The starting design was an 83-residue helical minibinder, and modelling could not place it on its target with any confidence. That target was a protein from Autobranchia containing a transcriptional coactivator p15 (PC4) C-terminal domain.

Target sequence: MSSTQCSLELGNERYIQACTLKNGERRVDIREWKSTENCQFPTKKGISLPLQLFKTLTLSTDLIDTALAKKEELNYHVGANIFISVKSDSPCVNIRKYWKPENEENLVPTKKGICLRPLEYGKLKSHLSSIEKAFPELETTEPCFLQEDHQNQLGMLRCAVCNPQEYQNW

Starting binder: MEKRLTKEEQKAANALKQAIKDLKFNGILAKPEELREKIRSAFPSEKELDEFIDRVDKAQKSKDFPEGNFKLYRELLEYMRRR

Folding the sequences together gives this model.
């Protein structure tokens, strides 16, 4: 049985939520919802992040802020083919899952994602402490890049989170 | 038991790891001035920051790439954990 520990508005019917799935796994969900007269339901415009990947997102806000302020491109791999991107000509923060077609070098976006407008991203930042209070284990959650066996090329190549395409060299 | 890094130190590690990854996957050399700003908080002085940035720049251009950059990443993490 899934449950929501907290739900915080980003504006425009978009929310960040601390959720626990039926199997006990904890996720942070960032998603657009649709309201009808007395009912709200989630749309496919969203992304569900495991706590390890959400931790990496919380540690990437300065990178995102810099890209937005300087109107520079950002294309940061959070893990498991989920990227944070900012385009130089658009003030949106895209958080999206990609996949790699076998016959192509470039990754292709999936529908699992959301592009946050500046005010929505600002509210996401303001809500991070509330999510961390809902999931106190985030304080001690270690992102992949800090793990001891990820501090060399071989360790990163063996990790399914860091190297989901299974590249043979780095 | 390792000392827990502060959030700012973790952000600096993240920025250096991103720079290493951008070069490998995107062919983008770390720009010294951009990297400098992103990792500034991990260093107590501009002199130490300048020296580290110079070493990163040289490592990107060496035959030991990318392992040379991973060595510097490990050095940064060890430095911050011991402080």
């Amino acid at each position: 049985m899934s449950s929501t520990q907290c739900s915080l508005e980003l504006g425009n019917e978009r929310y960040i939520q601390a959720c626990t799935l039926k199997n006990g796994e904890r996720r942070v969900d960032i998603r657009e919802w649709k309201s009808t007269e007395n009912c709200q339901f989630p749309t496919k415009k969203g992304i569900s992040l495991p706590l390890q990947l959400f931790k990496t997102l919380t540690l990437s806000t300065d990178l995102i802020d810099t890209a937005l302020a300087k109107k520079e491109e950002l294309n940061y791999h959070v893990g498991a083919n989920i990227f944070i991107s900012v385009k130089s000509d658009s003030p949106c923060v895209n958080i999206r899952k990609y996949w790699k077609p076998e016959n192509e070098e470039n990754l292709v976006p999936t529908k699992k994602g959301i592009c946050l407008r500046p005010l929505e991203y600002g509210k996401l930042k303001s809500h991070l402490s509330s999510i961390e209070k809902a999931f106190p284990e985030l304080e001690t959650t270690e992102p992949c890049f800090l793990q001891e066996d990820h501090q060399n090329q071989l360790g990163m190549l063996r990790c399914a989170v860091c190297n989901p395409q299974e590249y043979q060299n780095w | 038991m390792e000392k827990r890094l502060t959030k700012e130190e973790q952000k600096a590690a993240n920025a250096l790891k991103q720079a290493i990854k951008d070069l490998k996957f995107n062919g983008i050399l770390a720009k010294p001035e951009e990297l400098r700003e992103k990792i500034r908080s991990a260093f107590p002085s501009e002199k130490e920051l300048d020296e580290f940035i110079d070493r990163v720049d040289k490592a990107q251009k060496s035959k030991d790439f990318p392992e040379g950059n991973f060595k510097l990443y490990r050095e940064l993490l060890e430095y911050m954990r011991r402080r």

Every structure and outcome here came from a model's predictions, and none from an experiment. Each mutant was built on the baseline, meaning the best design so far, and compared with it. All substitutions were in the binder.

## Mutant 1: R74N + L77R

R74N + L77R sent predicted binding down relative to the baseline. In helix 4, a long, positive side chain became a short amide, and a hydrophobic one became charged. Neither design had a reliable placement on the target, so contacts could not explain the drop. The starting design remained the baseline.

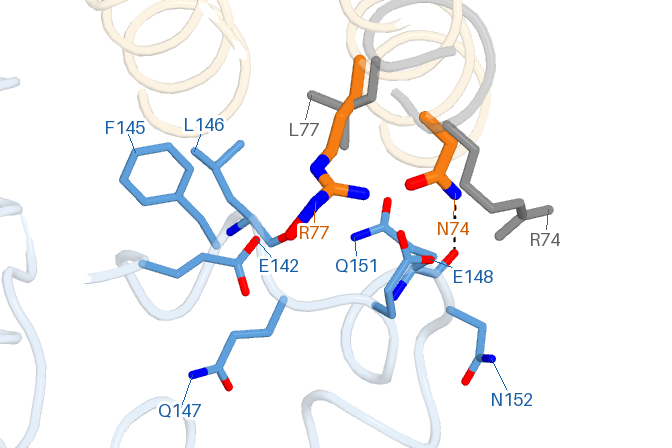
R74N + L77R, with old side chains in gray, new ones in orange, and target residues including F145, L146, Q151 and N152 in blue. Only one of the repeated predictions is pictured each time, with dashes for its possible hydrogen bonds; a bond that most other predictions lack is treated as absent in the text.

## Mutant 2: R81T

There was reason to expect that R81T made binding weaker, and it was dropped. Threonine suits helices less well than arginine and may have loosened the end of helix 4, but there was no trustworthy interface to check.

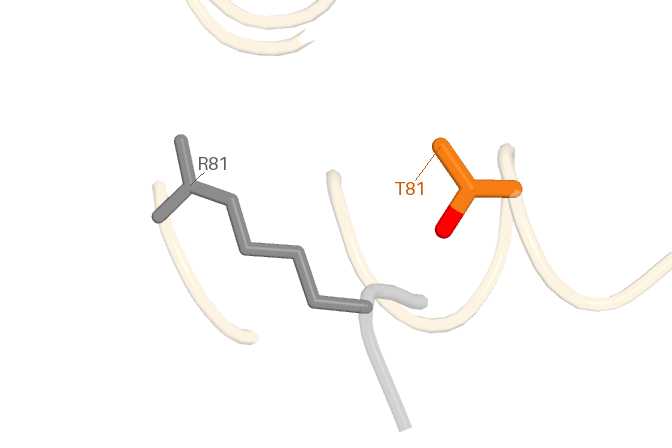
R81T, with the old binder laid onto the new pose and no target residue near enough to draw.

## Mutant 3: K11F

Introduced into this binder, K11F was a predicted setback for binding. It replaced a positive charge on helix 1 with an aromatic ring. The binder's position stayed uncertain, leaving the cause open, and K11 was retained.

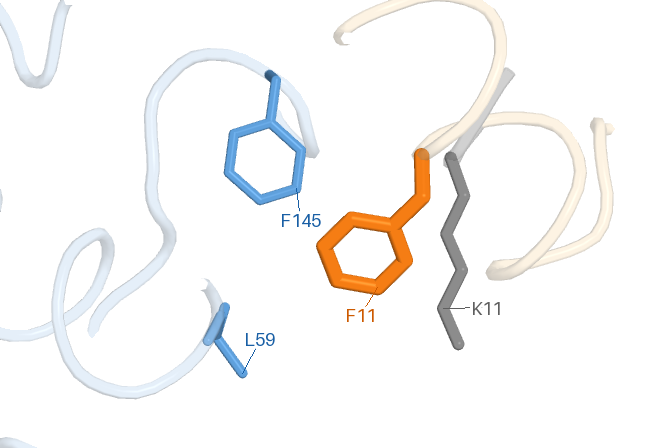
K11F near target L59 and F145, with the old binder laid onto the new pose.

## Mutant 4: K17W + F70S

Against the baseline, K17W + F70S won on predicted affinity. The binder now took up a defined position, with W17 on helix 1 resting against target F145 and M156. S70, on helix 4, made no consistent contact.

A broad indole ring can cover hydrophobic side chains better than lysine, which made W17 the likelier contributor, although it was not tested alone. Both substitutions entered the baseline.

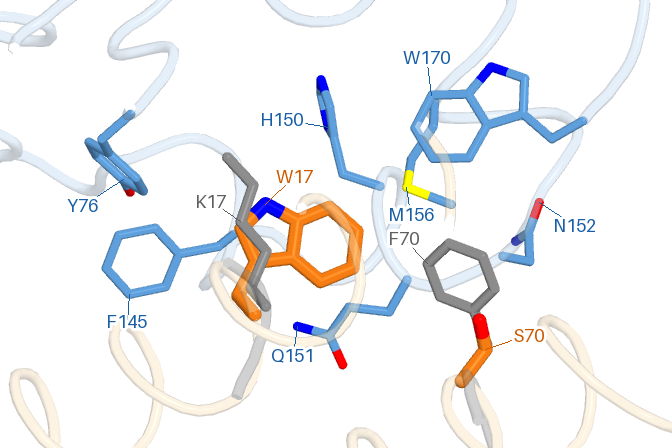
K17W + F70S with target residues including F145, H150, Q151 and M156.

## Mutant 5: K24M + F25S

K24M + F25S rendered the binder less potent in modelled binding. Binder K24 had hydrogen-bonded to the backbone of target W170, and both K24 and F25 had leaned against that tryptophan. The mutant could no longer be placed reliably, perhaps because this end of helix 1 had lost its hold. Neither substitution was kept.

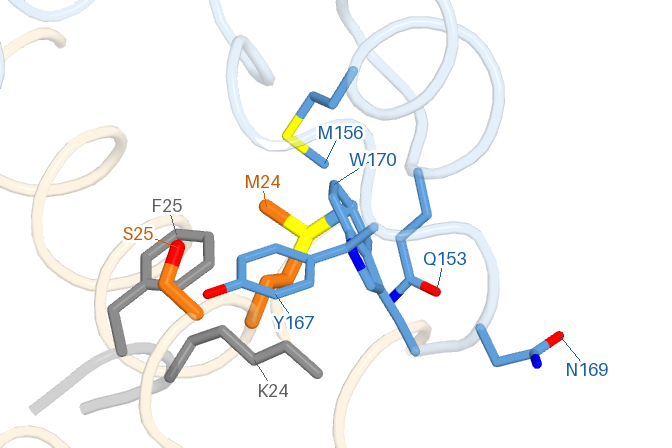
K24M + F25S with target residues including M156, Y167 and W170.

## Mutant 6: L5M + L77P

With L5M + L77P, computed binding fell far below the baseline, and the pose became uncertain. Binder L5, in a loop, had only grazed target L146, while binder L77 had sat against target Q151. Proline lacks the backbone hydrogen that helical bonding needs, so a disrupted helix 4 was the more plausible cause. The pair was discarded.

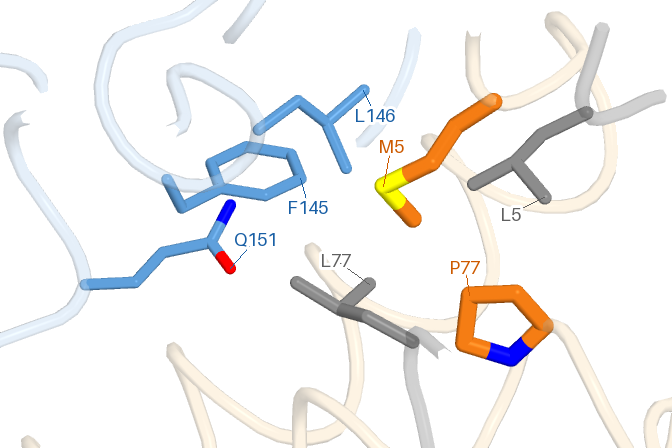
L5M + L77P laid onto the earlier design's pose, beside target F145, L146 and Q151.

## Mutant 7: K24V + S70F

There was reason to expect that K24V + S70F made binding much stronger. The restored F70 lay across target Q151, N152, Q153 and M156, where serine had held nothing steadily. Binder positions 24 and 25 left target W170, and V24 met target M156 instead. Elsewhere, binder W17 reached target H150, and binder K21 touched and hydrogen-bonded to target H77.

Together, the substitutions appeared to build a hydrophobic cluster around target M156, though their shares of the gain could not be separated. This mutant became the baseline.

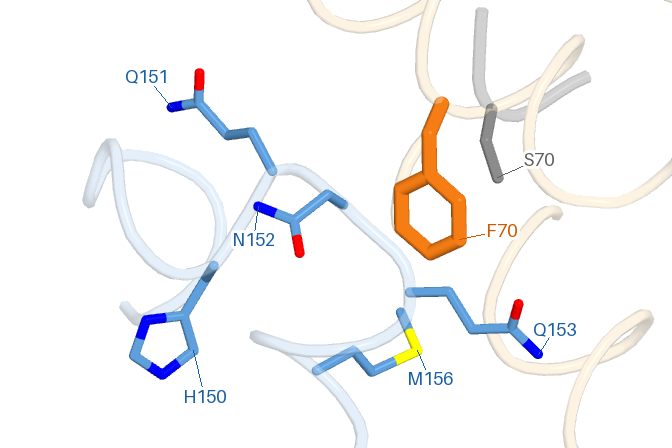
S70F with target H150, Q151, N152, Q153 and M156.

## Mutant 8: K38H

Introduced into helix 2, K38H was a predicted improvement for binding. Lysine had touched target L63, whereas histidine met both L63 and T66. Binder Q18 also gained a hydrogen bond to target Y76, and binder E37 a salt bridge to target K70. The compact ring may have seated helix 2 more snugly against the target helix. H38 was carried forward.

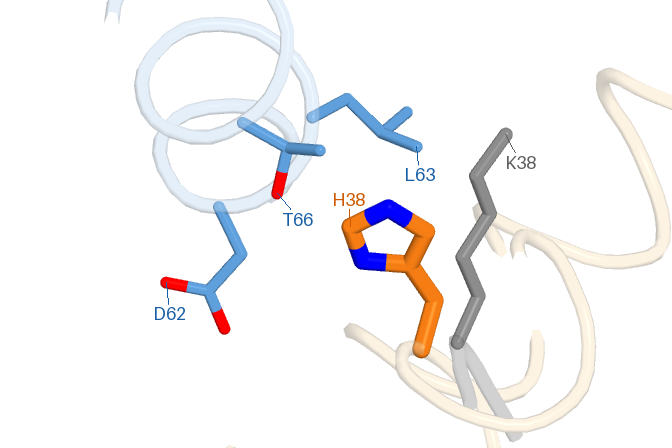
K38H with target D62, L63 and T66.

## Mutant 9: K21S + H38K

Against the baseline, K21S + H38K lost heavily on predicted affinity. Binder K21 had hydrogen-bonded to the backbone of target H77 and lain along target M156. Serine lost that bond and scarcely reached the methionine, while K38 gave up target T66. Despite some new packing, binder N14 lost hydrogen bonds to target L59 and S60, and binder Q18 lost its bond to target Y76.

The loss outweighed the earlier gain from K38H, suggesting that shortening residue 21 also hurt. The baseline stood.

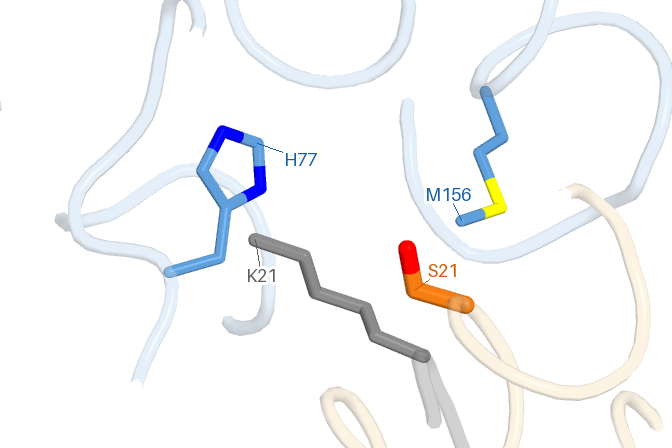
K21S with target H77 and M156.

## Mutant 10: F70N

F70N rendered the binder far less potent in computed binding. Asparagine still touched target N152 and Q153 but lost Q151 and M156, and the hydrogen bond from binder Q18 to target Y76 disappeared. This single substitution isolated the value of F70, whose ring probably bridged a surface that a small amide could not cover. F70 stayed.

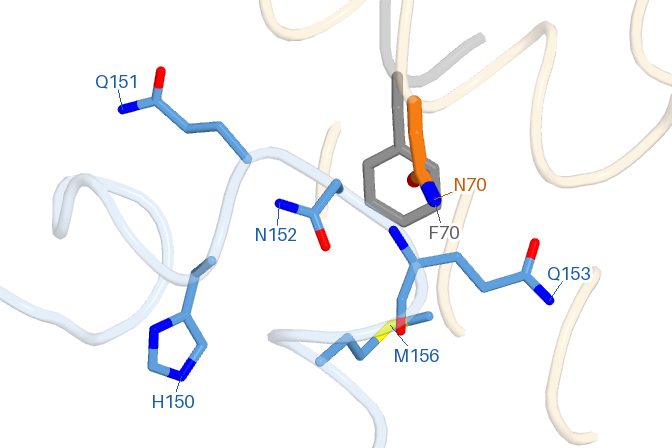
F70N with target H150, Q151, N152, Q153 and M156.

## Mutant 11: P66L

P66L left predicted binding about flat. Binder P66, early in helix 4, had rested on target Q153, and leucine only brushed it. That contact apparently mattered little, or leucine compensated in some other way. The baseline kept its proline.

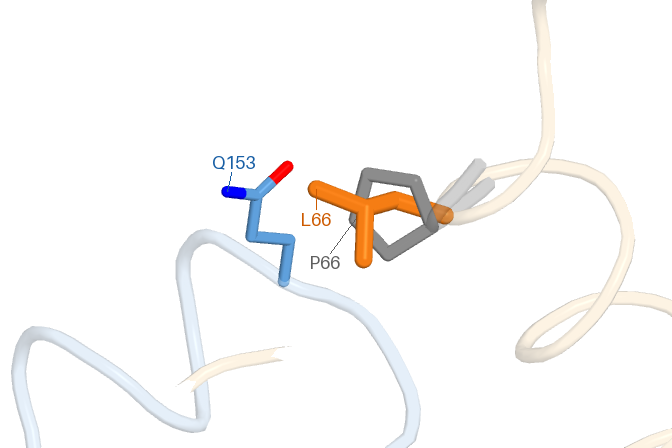
P66L beside target Q153.

## Mutant 12: F25L + H38E

F25L + H38E was expected to make binding much weaker. In the baseline, binder F25 covered target M156, L157 and N163, but leucine reached only N163. E38 kept target L63 and lost T66, and the salt bridge from binder E37 to target K70 broke. Thinner packing at either site, or the added negative charge, could have been responsible. Both substitutions were dropped.

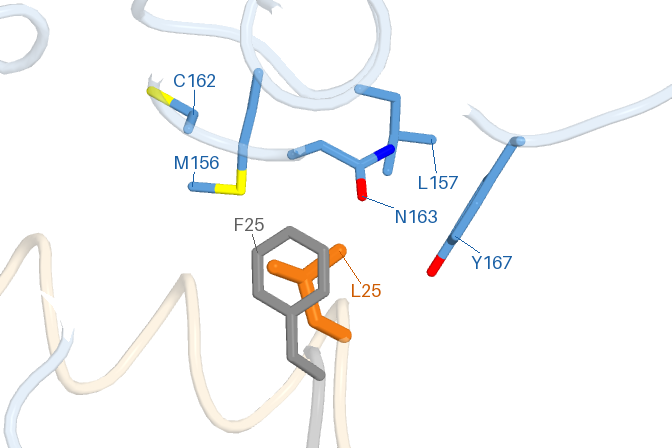
F25L with target M156, L157, C162, N163 and Y167.

## Mutant 13: R74K

Introduced into this binder, R74K was a roughly neutral change for predicted binding. Lysine stayed against target Q151 but lost arginine's hydrogen bond to that residue's backbone. The bond seemed dispensable as long as a long, positive side chain remained. The baseline was unchanged.

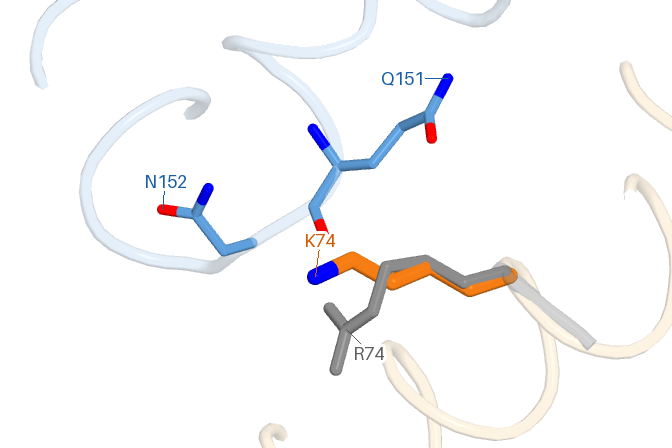
R74K with target Q151 and N152.

## Mutant 14: K21V + E37Y

Against the baseline, K21V + E37Y lost by a wide margin on modelled affinity. Valine still touched target M156 but could not replace lysine's bond to the backbone of target H77. Y37 gave up the salt bridge to target K70 and found no lasting partner. Binder N14 again lost its bonds to target L59 and S60, and binder W17 slipped off target H150.

Each substitution removed a polar link, so either could have driven the decline. Neither was kept.

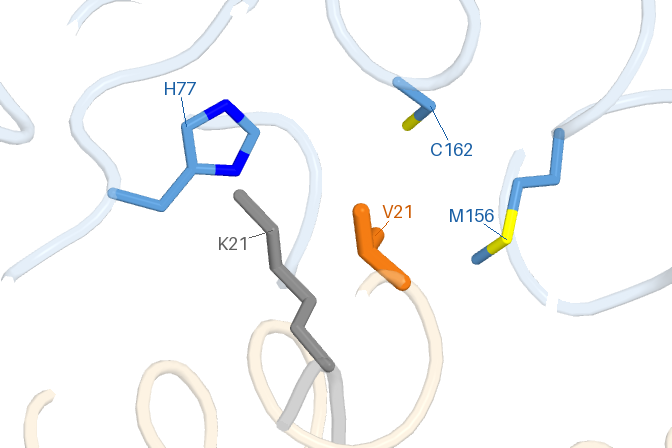
K21V with target H77, M156 and C162.

## Mutant 15: Q18K

Q18K rendered the binder more potent in predicted binding. Glutamine had touched and hydrogen-bonded to target Y76. Lysine gave up the bond but stretched across both L74 and Y76 on that target strand, and binder N14 gained packing against target L59 and Y76. Lysine's long hydrocarbon stem may have offered more than the lost bond had. K18 joined the baseline.

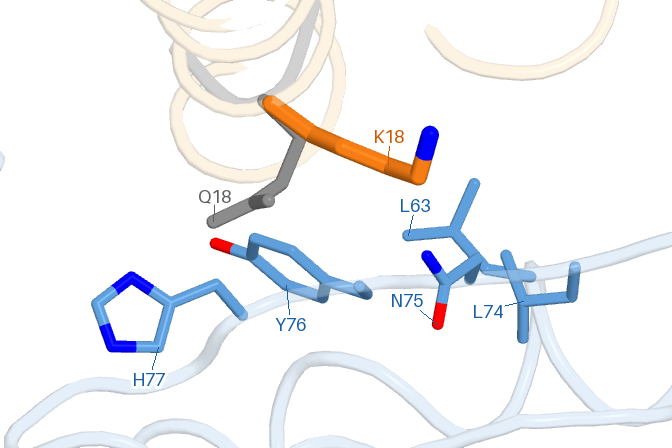
Q18K with target L63, L74, N75, Y76 and H77.

## The resulting design

Mutant 15 was the best design overall, with predicted binding far above that of the start. It differed from the starting binder by K17W + Q18K + K24V + K38H, and its interface was modelled with confidence.

Final binder: MEKRLTKEEQKAANALWKAIKDLVFNGILAKPEELREHIRSAFPSEKELDEFIDRVDKAQKSKDFPEGNFKLYRELLEYMRRR

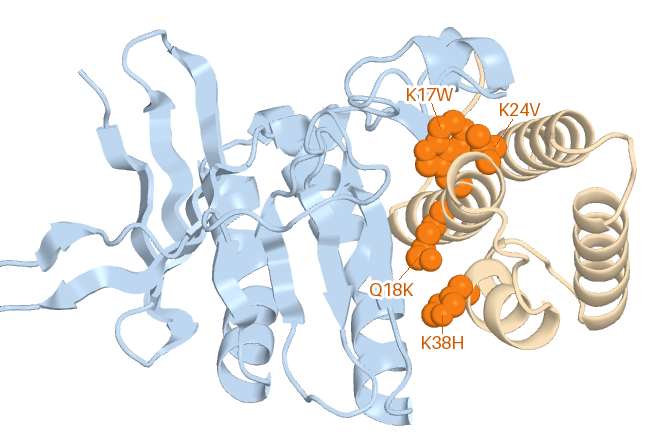
The whole final complex, with the target in pale blue, the binder in pale orange, and side chains that differ from the start as orange spheres.

## What this target wanted

The predictions favored a hydrophobic cluster around target M156, made of aromatic rings at binder positions 17, 25 and 70 and a compact valine at 24. W17 also covered target F145 and H150. The evidence was cleanest for F70, since the others changed only in pairs.

Around that cluster, they favored lysine at binder position 18 to lie across target L74 and Y76, lysine at 21 to reach the backbone of target H77, and histidine at 38 against target L63 and T66. The final model also had hydrogen bonds from binder N14 to target L59, S60 and Y76, and salt bridges from binder K7, K11 and E37 to target E132, D62 and K70, respectively. Leucine at binder position 66 and lysine at 74 were tolerated.

The predictions argued against smaller side chains at binder positions 21, 25 and 70, aromatics in place of the charges at 11 and 37, glutamate at 38, proline or arginine at 77, and threonine at 81, though many of these warnings came from paired substitutions. Overall, they favored broad rings over the target's hydrophobic patch, flanked by polar side chains long enough to reach their partners.